A helical minibinder against a HicB antitoxin

An isoleucine on a beta strand, just beyond a proline-glycine-cysteine loop, offered a greasy side chain in the middle of a site fringed with acids. The site belonged to the target, a HicB family antitoxin from a type II toxin-antitoxin system. All structures and binding effects described here were predicted by computation, and none was measured in a laboratory.

Target sequence: MAKYKEFRVVLERQPDDGYAVYVPELPGCISQGDTRAEAMKNIKEAIELYLSDLTKEELGSLRNRVSIATAKVSALA

Starting binder, 72 residues: METMAELARKIRRLLRAIEPHATPNERYVIEAFRRELEAVENDEDNPEENYIILRQLERTVKAFLRRVKRRA

Structure prediction before any mutation:
Amino acid sequence: MAKYKEFRVVLERQPDDGYAVYVPELPGCISQGDTRAEAMKNIKEAIELYLSDLTKEELGSLRNRVSIATAKVSALA
Amino acid sequence: METMAELARKIRRLLRAIEPHATPNERYVIEAFRRELEAVENDEDNPEENYIILRQLERTVKAFLRRVKRRA
């Protein structure tokens, strides 16, 4: 446990007020919850499981696939 | 050691086993797992990385199945 890791997650609110949640940097790391708080708890556990079997090299390879950026636009759509 | 094809078949079997017990939100997640699996299978350019992804996908789907069974 030399260093903590932070991952950006995407929560998608579902029609039934539940949430699907995924991690762009970790392909296939997906979970859900009936509330935002439950979804966050579940994805955190999923991330921990996902990472538990990866070397630093393997993690680096997966993270290099994905970049998250913002785009500034001149008008509201 | 398991090949990518063997892993993919295991993942599909797990998803089929979950599906009858899934809520609508859980079913959405099952379809998201299927889409990721198909993306990996169709990607000929990154074989080592794809194997890593499949290995982790199987682990994630197994954990999801256990959670669905506990809820059901």
């Amino acid at each position: 446990m030399a260093k903590y890791k932070e991952f950006r997650v995407v929560l998608e609110r579902q029609p039934d007020d539940g949430y699907a949640v995924y991690v762009p940097e970790l392909p296939g790391c997906i979970s859900q919850g009936d509330t935002r708080a439950e979804a966050m708890k579940n994805i955190k556990e999923a991330i921990e499981l996902y990472l538990s079997d990866l070397t630093k090299e393997e993690l680096g390879s997966l993270r290099n696939r994905v970049s998250i950026a913002t785009a500034k636009v001149s008008a509201l759509a | 050691m398991e090949t990518m094809a063997e892993l993919a078949r295991k993942i599909r079997r797990l998803l089929r086993a979950i599906e009858p017990h899934a809520t609508p939100n859980e079913r959405y997640v099952i379809e998201a797992f299927r889409r990721e699996l198909e993306a990996v299978e169709n990607d000929e350019d990154n074989p080592e990385e794809n194997y890593i992804i499949l290995r982790q996908l199987e682990r994630t789907v197994k954990a999801f199945l256990r959670r669905v069974k506990r809820r059901a």

The binder's second helix lay across the target's strands, near E12, Q14, I30 and Q32. Its third helix ran past the target's P27 and G28 and along the stretch from L49 to R65. Every swap was made in the binder, and each design was compared with the parent sequence, meaning the best one found up to that point.

The design N25->Q + Y28->H + F33->L was predicted to be a much worse binder. In the parent, N25 had hydrogen-bonded to the target's Q32 and to the backbone of Y19 and G33. The binder's Y28 had bonded to the target's E12, and its F33 had rested on the target's I30. Shrinking both aromatic residues may have undermined the grip on the strands, but no reliable complex emerged to show which swap mattered.

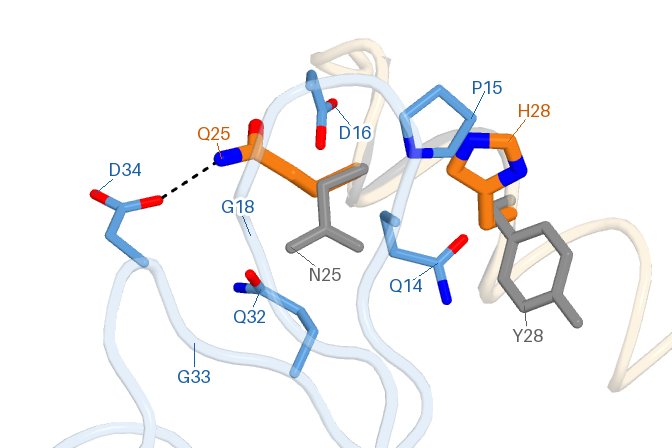
N25->Q and Y28->H near the target's Q14, Q32 and G33, with old side chains in gray, new ones in orange and target residues in blue. Dashes in these pictures mark polar contacts in a single prediction; the text goes by what most predictions agree on, which may be fewer bonds.

Q56->G was computed to stabilize binding and became the parent. The glutamine had lain against the target's Y50 and L54 and hydrogen-bonded to D53, whereas glycine only grazed Y50. Its neighbors compensated: binder I52 reached target L54, binder T60 met target C29, and binder R59 traded hydrogen bonds for a salt bridge with target D53. Glycine usually costs a helix stability, but here removing the side chain probably let the surfaces settle together.

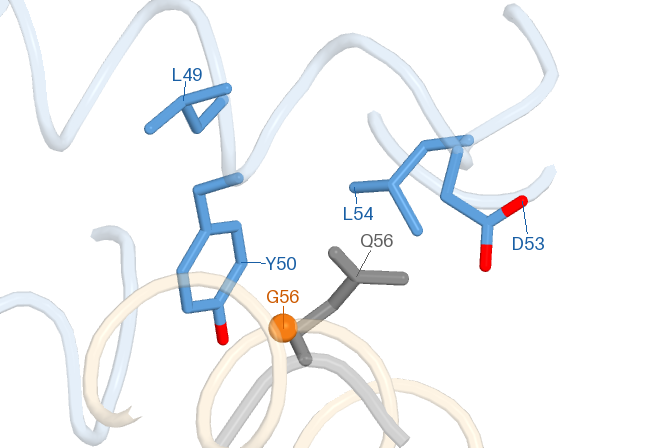
Q56->G beside the target's Y50, D53 and L54.

Predicted binding deteriorated sharply after V29->T + E49->W + I52->F. Threonine kept the target's Q32 but lost I30. Tryptophan spread over the target's S61, L62 and R65, giving up the glutamate's hydrogen bond to S61 and salt bridge to R65. Phenylalanine lost the target's L54 and L62, and the binder's Y28 no longer bonded to target E12. Aromatic bulk seemed a poor substitute for matched charge and shape, though the swaps could not be judged separately.

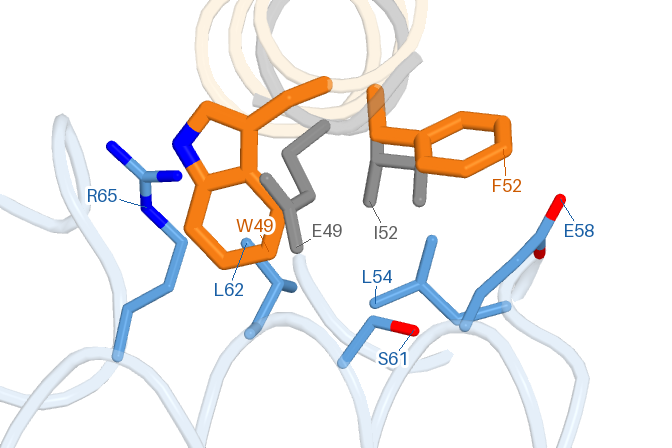
E49->W and I52->F facing the target's L54, S61, L62 and R65.

With N25->D alone, the expected binding was far poorer than the parent's, and no dependable pose was found. The asparagine had touched the target's Q14 and hydrogen-bonded to Q32. Aspartate has nearly the same shape, but its side chain cannot donate a hydrogen bond, and its charge was probably unwelcome near the target's D16 and D34.

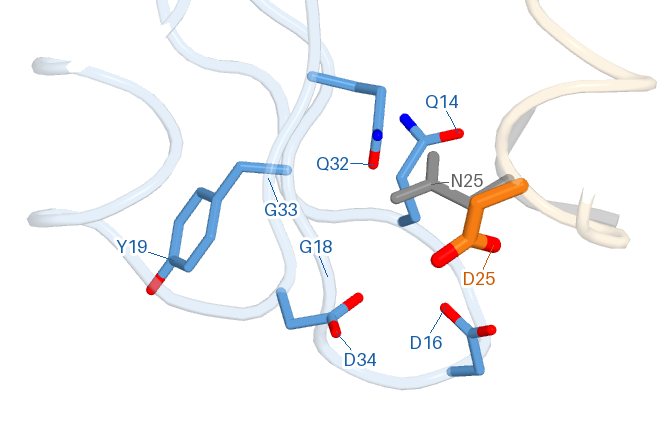
N25->D among the target's Q14, D16, Q32 and D34.

I52->M + G56->A gave what the model judged a worse binder. Methionine kept the isoleucine's partners on the target, L54, E58 and L62, and alanine pressed on Y50. However, binder T60 left target C29, and binder R55 lost its bond to the backbone of target D53. Even a methyl group at position 56 may have propped the helix away, although the more flexible methionine could have shared the cost.

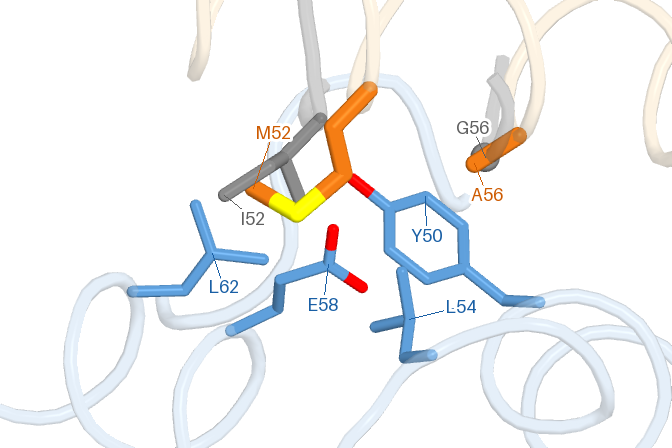
I52->M and G56->A against the target's Y50, L54 and L62.

The computed effect of F33->N + I53->V + R67->M was strongly destabilizing, leaving no credible complex. Before the swaps, F33 had covered the target's I30, I53 had fitted against its P27 and L62, and R67 had touched its N42. A polar amide and a shorter branch plausibly weakened both hydrophobic patches at once.

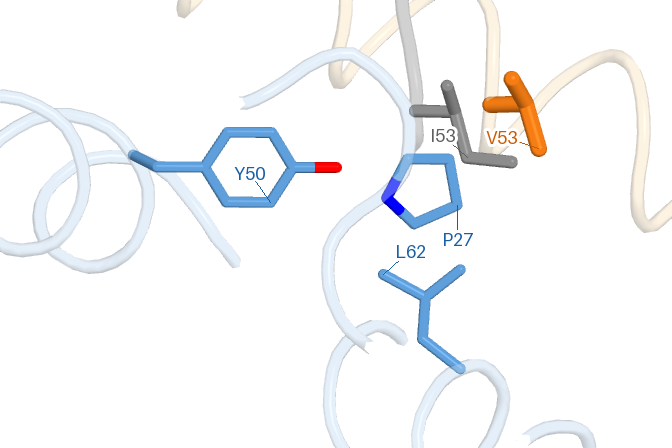
I53->V near the target's P27, Y50 and L62.

Modelled binding improved with A32->M + N46->H, and both swaps were carried forward. Alanine had touched only the target's I30, while the longer methionine also reached Y22. Binder position 46, in a loop, held no lasting contact before or after. The added nonpolar cover on the strands was therefore the likelier cause, though it was not tested alone. Meanwhile, binder N25 exchanged its bond to target Q32 for a backbone hydrogen bond with target Q14.

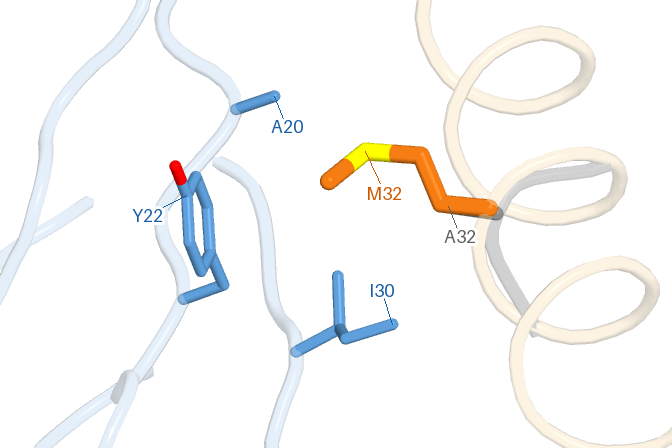
A32->M over the target's A20, Y22 and I30.

E36->D + R55->A + F64->D was predicted to fall far below the parent sequence. Aspartate 36 stayed on the target's G28 and added a bond to its backbone. Alanine, however, gave up the salt bridges that R55 had made with the target's D53 and E58. Position 64 had only brushed the target's Q32 and now brought a charge toward its I30 and S31. Removing a positive charge and adding a negative one probably suited this acidic surface badly.

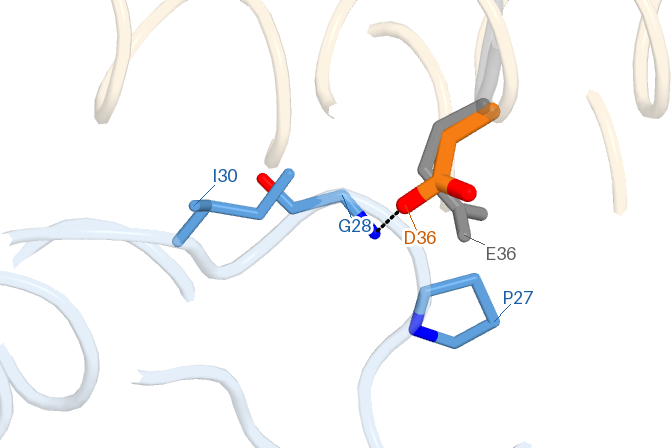
E36->D beside the target's P27, G28 and I30.

N25->D + I52->V + T60->V also made a much worse binder by prediction. The aspartate retained its contacts with the target's Q14 but sat close to the like charges of D16 and D34, supporting the earlier suspicion of repulsion. Valine 52 fell short of the target's L62, and valine 60 shifted from the target's C29 and I30 to A46.

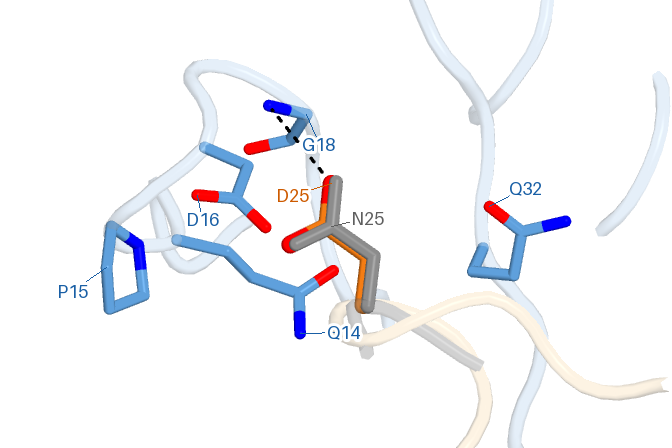
N25->D near the target's Q14, D16 and Q32.

L57->M was computed to be neutral for binding, so leucine stayed. Both side chains lay on the target's G28, with small contact changes along the binder's second helix. Glycine leaves its backbone exposed, and either nonpolar residue apparently covered it adequately.

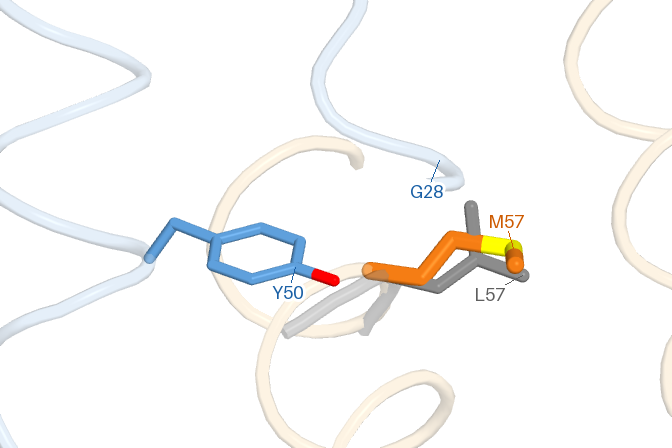
L57->M next to the target's G28 and Y50.

Predicted binding rose after N25->A + R59->K + A63->L, and this design became the parent. Alanine kept the backbone hydrogen bond with the target's Q14, which needed no polar side chain. Lysine preserved the arginine's contact with the target's L49 and salt bridge with D53. The clearest gain was at binder position 63, where alanine had scarcely reached the target's L49 and leucine nestled against E45, A46 and L49. Filling that space probably helped, though no design isolated it.

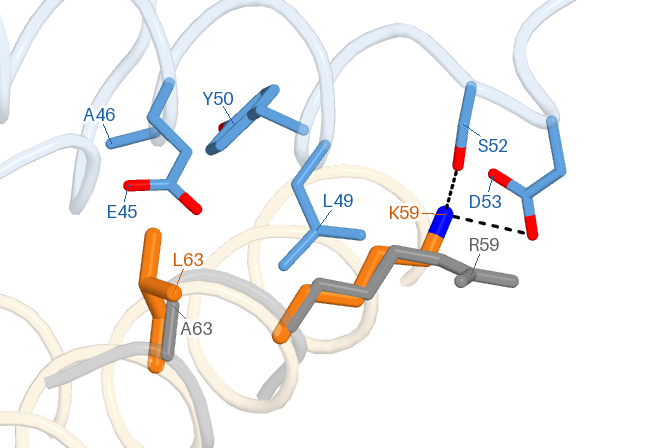
R59->K and A63->L along the target's E45, A46, L49 and D53.

M32->V + I52->M + G56->V was expected to bind far less well than the parent, and it yielded no trustworthy pose. Valine 32 was probably too short to span the target's Y22 and I30 as methionine had. Valine 56 put a branched group where glycine had just cleared the target's Y50. Crowding fitted the earlier results at that position, but I52->M, at the contact with the target's L54 and L62, was again present.

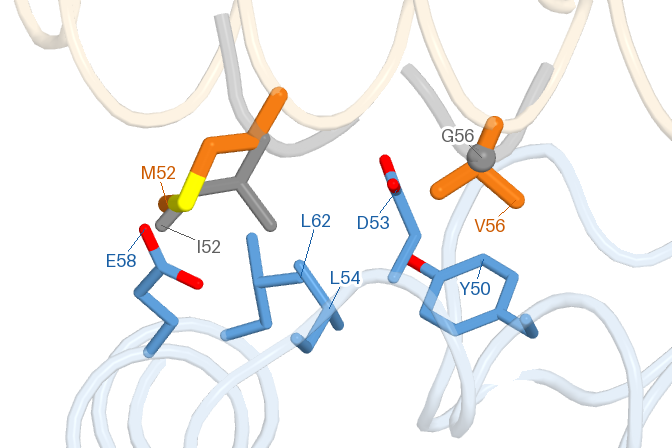
I52->M and G56->V facing the target's Y50, L54 and L62.

I53->Q + L57->R + R66->E produced a much weaker binder in the model. Glutamine kept the target's P27 but lost L62. Arginine remained on the target's G28 and bonded to the backbone of P27, while binder position 66 had no steady partner in either form. The new bond probably could not repay the cost of placing polar groups in a nonpolar patch.

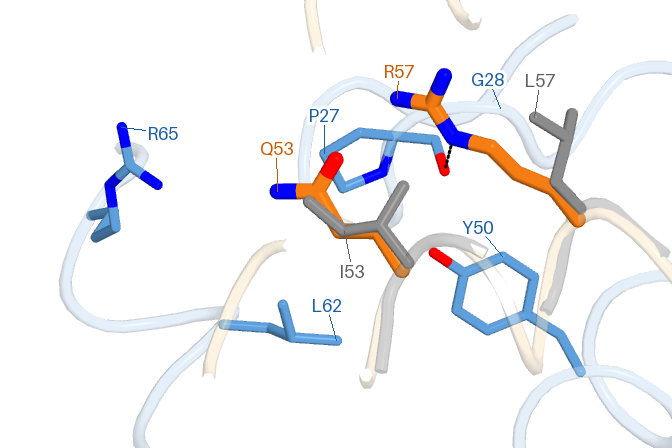
I53->Q and L57->R near the target's P27, G28 and L62.

The predicted verdict on R12->K + A72->Q was neutral, and neither swap was kept. These positions, in the binder's first helix and at its tip, made no persistent contact with the target before or after.

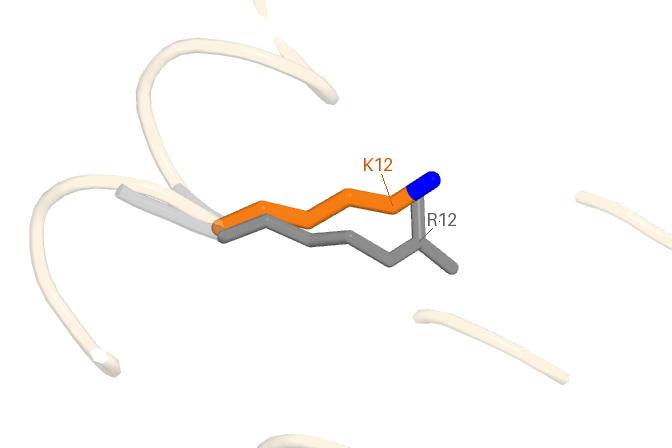
R12->K, with no target residue close enough to be drawn.

Computed binding remained comparable after E36->D + N42->A + T60->V, leaving the parent in place. Aspartate gained a bond to the backbone of the target's G28, while valine lost the threonine's bond to that same residue but stayed against C29, A46 and Y50. Binder position 42 lay outside the interface. Binder K59 gained bonds to the target backbone, and binder R55 lost its bridge to target E58. This tolerance suggested that the companions of E36->D and T60->V had caused the earlier losses, although the parent had since changed.

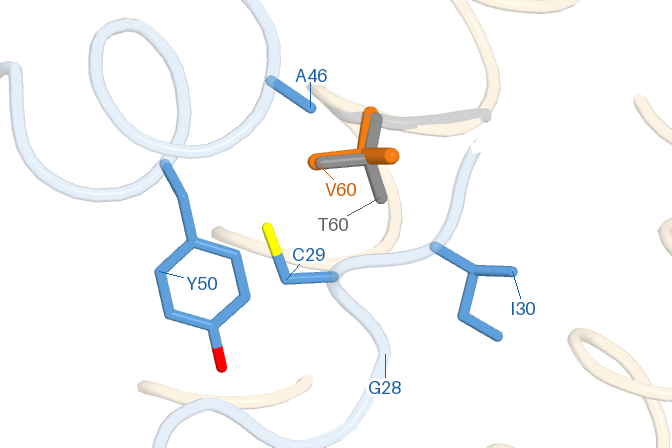
T60->V among the target's G28, C29, A46 and Y50.

R67->Q + R71->K was predicted to be on par with the parent and was not adopted. Arginine 67 had hydrogen-bonded to the target's Q32 and paired with E38, whereas glutamine simply touched N42. Lysine 71 formed a salt bridge with the target's D34 where arginine had lacked a steady partner, so one ion pair may have offset another.

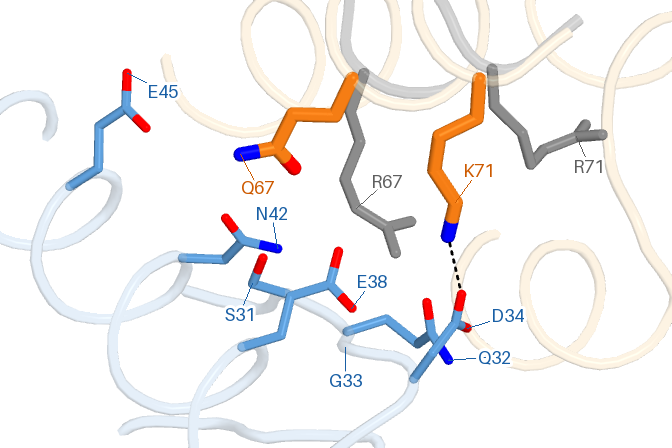
R67->Q and R71->K near the target's Q32, D34, E38 and N42.

The best design overall carried N25->A + A32->M + N46->H + Q56->G + R59->K + A63->L. It was predicted to bind far better than the starting binder, with a confidently modelled interface.

Its sequence: METMAELARKIRRLLRAIEPHATPAERYVIEMFRRELEAVENDEDHPEENYIILRGLEKTVKLFLRRVKRRA

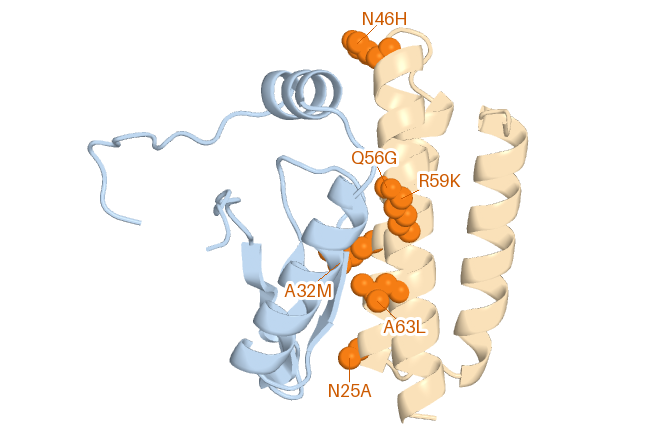
The whole final complex, with the target in pale blue, the binder in pale orange and side chains that differ from the start as orange spheres.

The predictions favored a nonpolar center with well-matched polar edges, though most evidence came from combined swaps. On the target's strands, they favored the binder's long M32 over Y22 and I30, its aromatic F33 on I30, its V29 against Q32 and its Y28 bonded to E12. Along the binder's third helix, aliphatic I52 and I53 met the target's L54, L62 and P27, leucine or methionine at 57 covered its G28, and L63 filled the space by its A46 and L49. Glycine was preferred at binder position 56, opposite the target's Y50, and threonine or valine served at 60. At the edges, binder R55 and K59 paired with target D53, and binder E49 with target R65.

The predictions argued most directly against a negative charge at binder position 25, where a neutral alanine sufficed. Less certainly, they disfavored a side chain at 56, aromatic bulk at 49 and 52, polar residues at 33, 53 and 57, and loss of the positive charge at 55.